Student: A leucine on a target helix meets both CDR1 and CDR3 of this nanobody. The target is a bacterial DUF952 domain-containing protein: MATIFHLLPAADWAAAQGMDEYAAESLESEGFIHCSKDHPQVVEVANRLFSGRDDMLVLELDVDRLVSPIKDEAARSGTVYPHIYGMINTDAVIEVLGLTTGEDGQFDALISG

The starting nanobody is: QVQLVESGGGVVQPGRSLRLSCAASGFTVSSAIMGWYRQAPGKQRELVARISSGTGKTNYADSVKGRFTISRDNSKNTMYLQMNSLKPEDTAVYYCAARVIGPGYDADDYWGQGTQVTVSS

Computed backbone of the complex, before any changes:
């Protein structure tokens, strides 16, 4: 089973409860929803872009259940990320994960809820 | 165009206070990770205080905890550093910095030009 991961604020996920689909703000502003290929990539993004936040969640998504197309695209750094070109159907969400922090205050792992 | 402009530095006696300001343009301060750094002569630049995007959680270097407070005013798009109980070892050039998140999980770091703080009797 192939999976990809989407990092989002807890409030955005709470607002999507009871809905059939979820659209991150980037869908309108950039044309796609940002994802990560695995746990290490999510943690790197969280530390680089969202350091210090305590309100972030990660959606684990089943690629075979997603109705919108997925395209692997490189950032300026050359790092390749999966991008979802459309909304996320909420029945593709396998699990909602949290982030743990180590003694240095950096994110170090994902944790099952 | 992103710009950061520091102000509020000066020469003060030990035990006194200063408030530094960092006026930002080209982005919203609440959407970026922002911080204050300082560099004393002959030393490496070090983090003083950081404020997260969104919720505004703060983090401080051990050497300034309890004396310095980072904050932001979204209506003025300005970040502040309140520096109380200043010591000679706080003497440095203070820089504001922002990590501005752009498209494609890219981010760019921006720095102000710095403001001198000198604490001496």
């Amino acid at each position: 089973m192939a999976t990809i991961f989407h990092l989002l604020p807890a409030a955005d996920w709470a607002a999507a409860q009871g809905m059939d689909e979820y659209a991150a703000e980037s869908l309108e502003s950039e044309g796609f929803i940002h994802c990560s290929k695995d746990h290490p990539q999510v943690v790197e993004v969280a530390n680089r872009l969202f350091s210090g936040r305590d309100d972030m969640l990660v959606l684990e998504l089943d690629v075979d259940r997603l109705v919108s197309p997925i395209k692997d695209e490189a950032a300026r750094s050359g790092t390749v990320y999966p991008h979802i070109y459309g909304m996320i159907n909420t029945d593709a969400v396998i699990e909602v994960l949290g982030l743990t922090t180590g003694e240095d205050g950096q994110f170090d792992a994902l944790i099952s809820g | 165009q992103v710009q950061l402009v520091e102000s509020g530095g000066g020469v003060v006696q030990p035990g006194r206070s200063l408030r530094l300001s960092c006026a930002a343009s080209g982005f919203t301060v609440s959407s970026a990770i922002m911080g204050w750094y300082r560099q004393a002569p002959g030393k490496q630049r070090e983090l003083v205080a950081r404020i997260s995007s969104g919720t505004g959680k703060t983090n401080y270097a051990d050497s300034v905890k309890g004396r310095f407070t980072i904050s932001r005013d979204n209506s003025k798009n300005t970040m502040y550093l309140q520096m109380n109980s200043l010591k000679p070892e706080d003497t440095a050039v203070y820089y504001c910095a922002a990590r501005v998140i752009g498209p494609g999980y890219d981010a760019d770091d921006y720095w102000g030009q710095g403001t001198q703080v000198t604490v001496s009797s």

How do they fit together?

Tutor: Every structure and outcome here is a computed prediction, not a measurement. Numbering runs sequentially along each chain, with no antibody scheme. That leucine is target L49, contacted by binder I33, I101 and Y105. CDR2 lies along target G52 and D54, while binder D106 and D108 engage target R76. Each trial alters the best design so far, the template.

Student: Before I order I33->F, does it hurt binding?

Tutor: Yes, predicted binding suffers badly. Binder I33, in CDR1, rests against target L49, and with phenylalanine no reliable pose emerges. The ring may be too bulky.

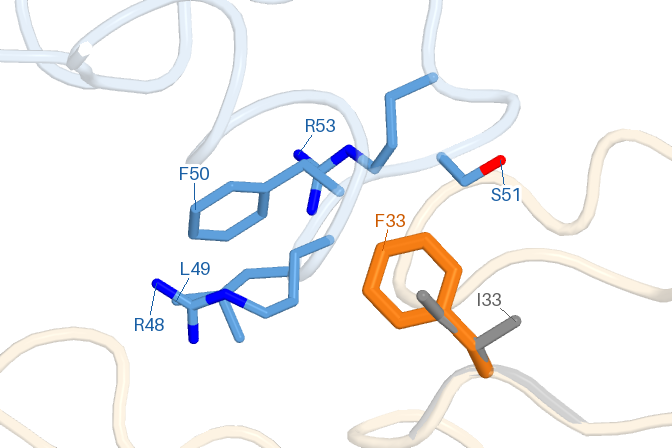
I33->F laid onto the template's pose, with the old side chain gray, the new one orange and target residues, including L49 and F50, blue. Dashes in these pictures mark polar contacts in a single prediction; only those that persist from model to model count as bonds in the text.

Student: Predict the consequence of I101->W for target engagement.

Tutor: Probably far weaker engagement. Binder I101, in CDR3, also leans on target L49. The variant has no dependable placement, perhaps because tryptophan needs more room.

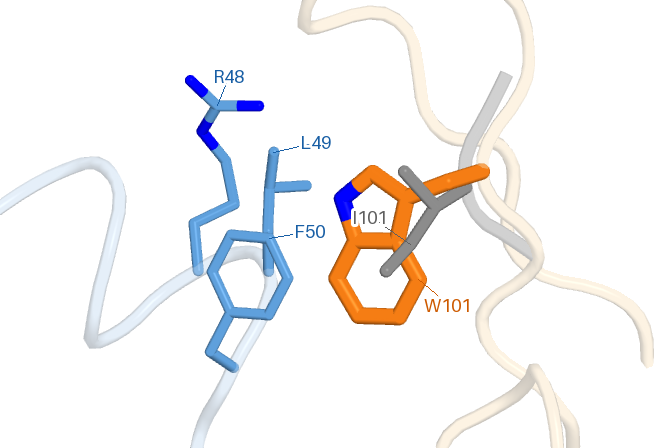
I101->W laid onto the template's pose, beside target R48, L49 and F50.

Student: Is binding better after I101->V, or not?

Tutor: Not better; about unchanged in the prediction. Valine keeps the target L49 contact, and binder I33 gains one with target S51. A smaller branched hydrophobe apparently suffices, but the template keeps isoleucine.

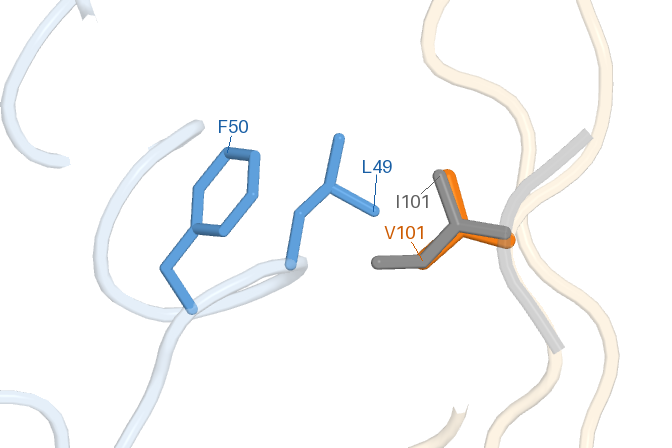
I101->V with target L49 and F50.

Student: Is Y105->G a stronger binder than the template?

Tutor: No, it is predicted to be much weaker. This CDR3 tyrosine nestles among target H34, V45, L49 and Y81, its backbone hydrogen-bonding to R48. Glycine removes the side chain and may loosen the loop; the pose becomes uncertain.

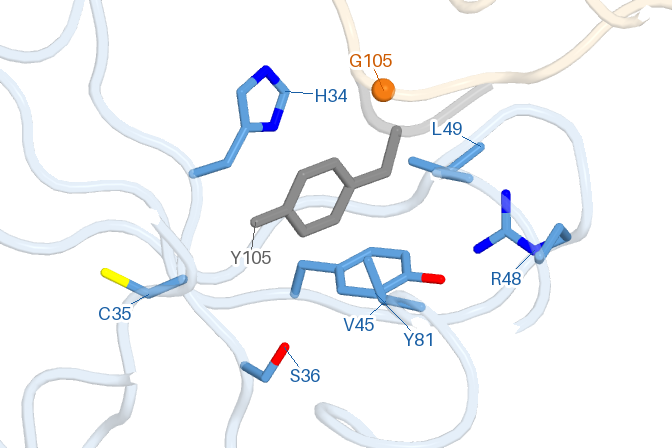
Y105->G laid onto the template's pose, near target H34, V45, L49 and Y81.

Student: Estimate whether Y105->T improves, impairs or maintains binding.

Tutor: It likely impairs it. No trustworthy pose is found, and threonine is plausibly too short to replace the ring's contacts.

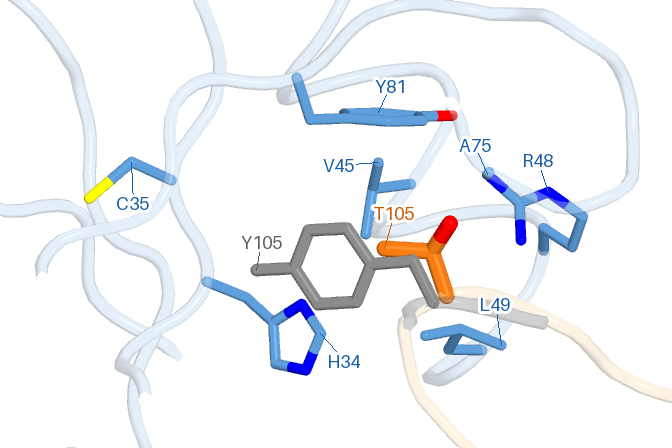
Y105->T with target H34, V45, L49 and Y81.

Student: Is I33->Q predicted to bind more strongly?

Tutor: No, it is predicted to bind more weakly, with its placement unclear. A polar amide probably suits target L49 less than isoleucine does.

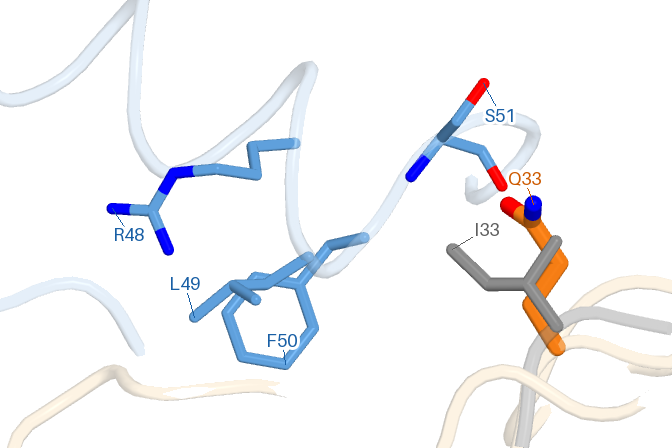
I33->Q with target L49, F50 and S51.

Student: Would A107->V hurt binding if I ordered it?

Tutor: Yes, modelled binding suffers greatly. Binder A107, in CDR3, only grazes target L49 and R76, and valine leaves no settled pose. Branching might disturb the loop, but such faint contacts don't explain the loss.

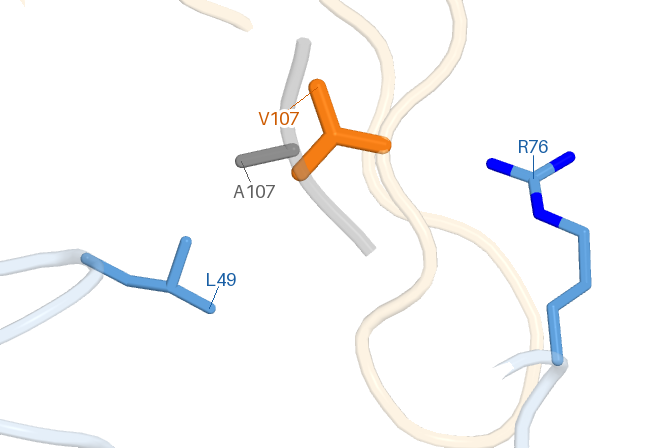
A107->V with target L49 and R76.

Student: What do you predict S52->H does to engagement?

Tutor: The prediction is much weaker engagement. Binder S52, in CDR2, lies against target G52. That close approach may leave no space for histidine, which yields no credible pose.

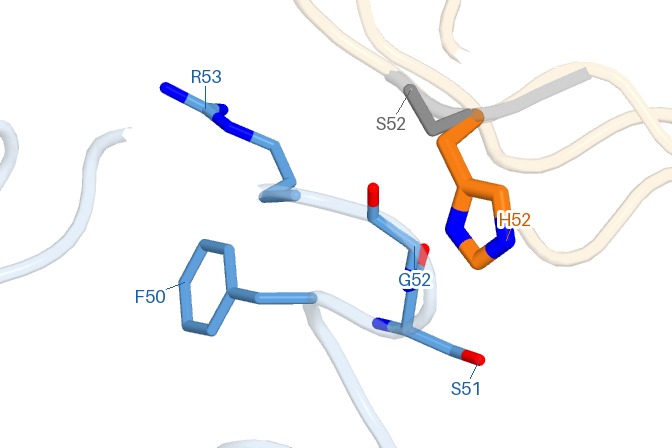
S52->H laid onto the template's pose, beside target S51, G52 and R53.

Student: Is binding better after R50->Y?

Tutor: Better, yes, as computed. Binder R50, in CDR2, hardly reaches target S51, whereas tyrosine hydrogen-bonds to it and packs against S51 and G52. A flat ring with a hydroxyl seems to suit these small loop residues. Y50 joins the template.

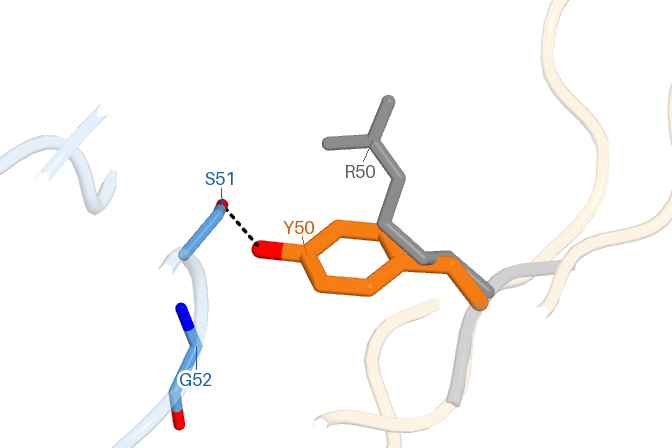
R50->Y with target S51 and G52.

Student: Is S53->N a stronger binder than this template?

Tutor: Yes, it is predicted to be stronger. Binder S53, in CDR2, just brushes target L49 and R53. Asparagine hydrogen-bonds to the L49 backbone, and to R53 through both its own backbone and its side chain. Binder I33 also gains packing with target F50, and binder S52 with target R53. The longer amide probably bridges a gap that serine cannot. N53 is carried forward.

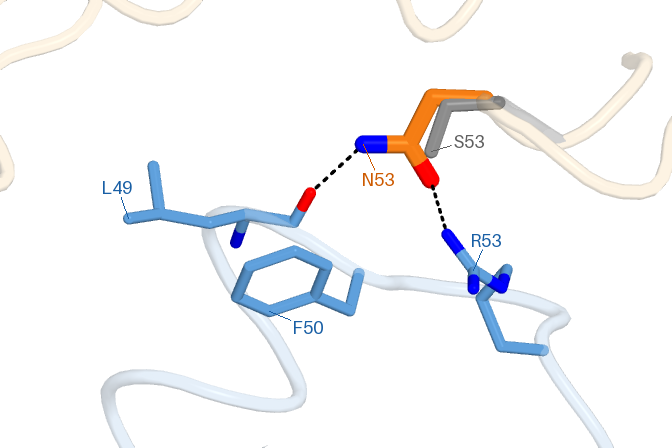
S53->N with target L49, F50 and R53.

Student: On this template, does I101->W improve, impair or maintain binding?

Tutor: It is expected to impair it severely. Isoleucine's packing against target L49 again gives way to an uncertain pose, so the CDR2 substitutions apparently create no room for tryptophan.

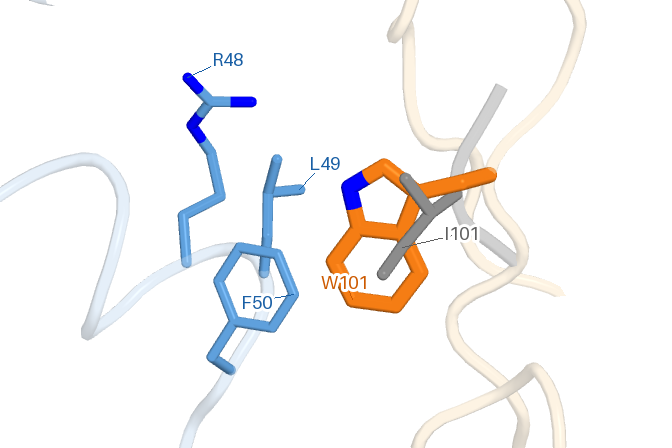
I101->W laid onto the updated template's pose, beside target R48, L49 and F50.

Student: Is N53->A predicted to bind more strongly?

Tutor: No, far more weakly in the model, with no reliable pose. Alanine cannot make the amide's hydrogen bonds to target L49 and R53, which supports the idea that they matter.

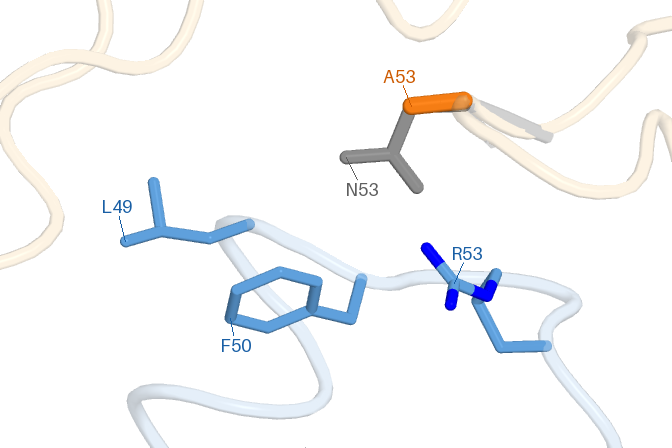
N53->A laid onto the template's pose, near target L49, F50 and R53.

Student: Before Y105->S goes on the order sheet, does it hurt binding?

Tutor: Yes, predicted binding drops sharply. Serine keeps the backbone hydrogen bond to target R48 and touches Y81, but loses H34, V45 and L49. Nothing appears to compensate for that packing.

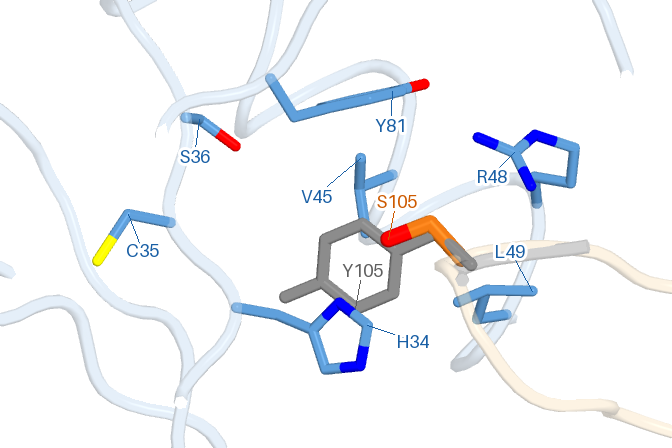
Y105->S with target H34, V45, R48, L49 and Y81.

Student: Predict how A107->S affects engagement.

Tutor: Probably no real change. Faint contacts give way to a backbone hydrogen bond with target R76, and binder R99 gains packing against target R48, but binder I33 loses target F50. These may cancel out. The template keeps alanine.

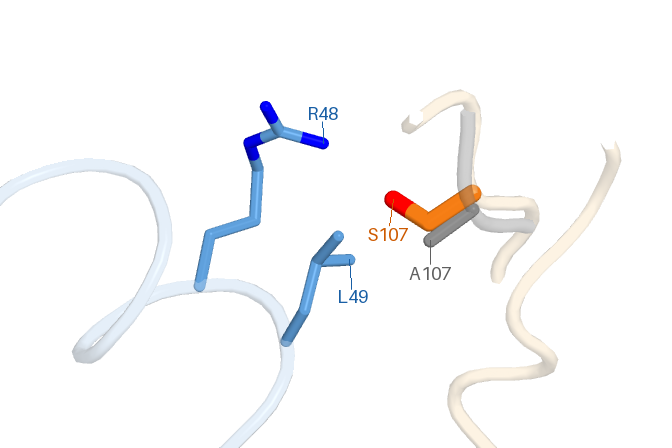
A107->S with target R48 and L49.

Student: Is binding better after Y105->D, or not?

Tutor: Better, yes, in the prediction. Aspartate gives up the ring's packing with target H34, V45 and L49, but hydrogen-bonds to H34 and H83, keeping the Y81 contact and its backbone bond to R48. Target R76 also gains a salt bridge from binder D106 and a backbone hydrogen bond from binder A107. Histidines can donate hydrogen bonds to a carboxylate, so aspartate plausibly repays the lost packing where glycine, threonine and serine cannot. D105 enters the template.

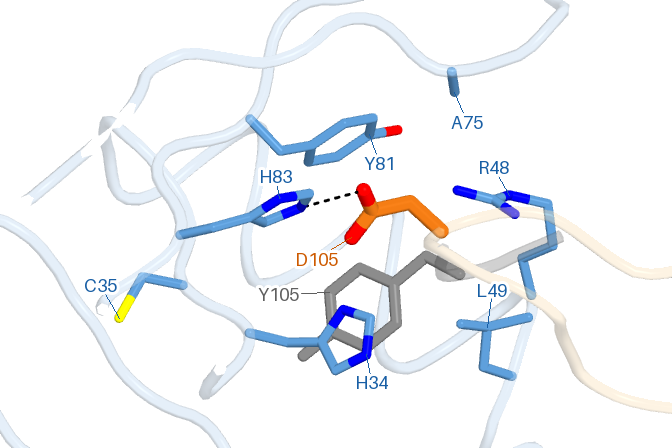
Y105->D with target H34, R48, Y81 and H83.

Student: Is R99->E a stronger binder than that template?

Tutor: No, it is modelled as far weaker, without a dependable pose. Binder R99, in CDR3, hydrogen-bonds to the target R48 backbone in the starting design but now only skims that residue, so contacts don't explain this. Another acid might unsettle an already acidic loop.

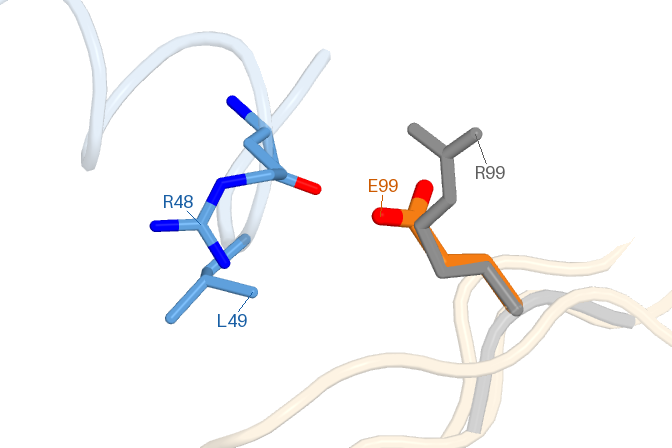
R99->E laid onto the template's pose, near target R48 and L49.

Student: Estimate the effect of I33->L on binding.

Tutor: A large impairment is predicted. Binder I33 now sits against target L49 and S51, and leucine leaves the pose unresolved. Since phenylalanine and glutamine also lose, isoleucine's shape, branched near the backbone, may matter beyond size or hydrophobicity.

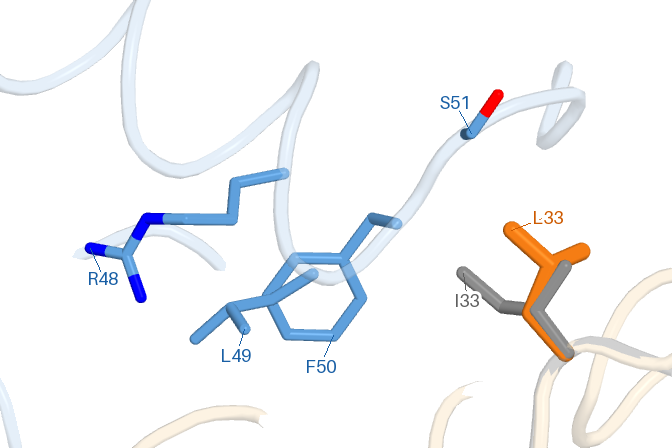
I33->L laid onto the template's pose, beside target L49, F50 and S51.

Student: Is R99->L predicted to bind more strongly?

Tutor: No, it is predicted to bind much more weakly, with no clear placement. Arginine's slight contact with target R48 cannot account for that. As both a neutral and an acidic replacement lose, its positive charge or reach may support CDR3's shape.

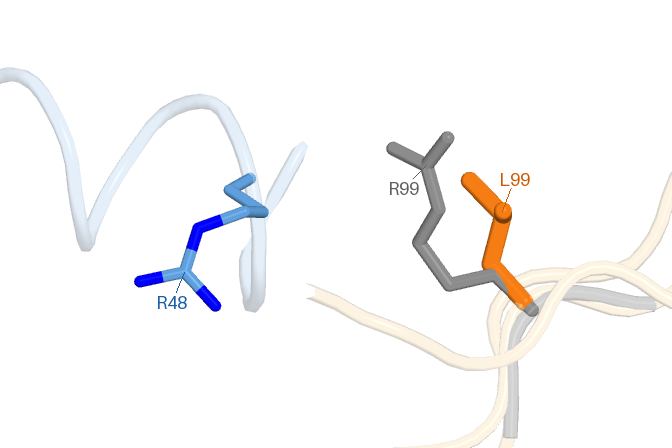
R99->L laid onto the template's pose, beside target R48.

Student: Which design comes out best?

Tutor: The one carrying R50->Y + S53->N + Y105->D, with a confidently modelled interface and far better predicted binding than the start: QVQLVESGGGVVQPGRSLRLSCAASGFTVSSAIMGWYRQAPGKQRELVAYISNGTGKTNYADSVKGRFTISRDNSKNTMYLQMNSLKPEDTAVYYCAARVIGPGDDADDYWGQGTQVTVSS

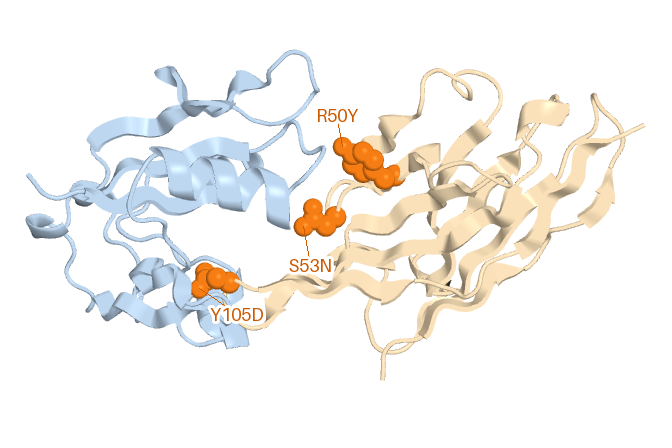
The whole final complex, with the target pale blue, the binder pale orange and the side chains of R50->Y + S53->N + Y105->D as orange spheres.

Student: What does this target want from a binder?

Tutor: The predictions favor compact, branched hydrophobes against target L49: isoleucine at binder position 33, and isoleucine or valine at 101. Around them, they favor well-placed hydrogen bonds: tyrosine at 50 for target S51, asparagine at 53 for target L49 and R53, and aspartate at 105 for target H34 and H83. Binder D106 and D108 form salt bridges with target R76, though no trial varies them.

They also favor keeping binder R99 and small residues at 52 and 107. They disfavor extra bulk at 33, 52 or 101, leucine or glutamine at 33, valine at 107, alanine at 53, and shrinking 105 without supplying new bonds to the target's histidines.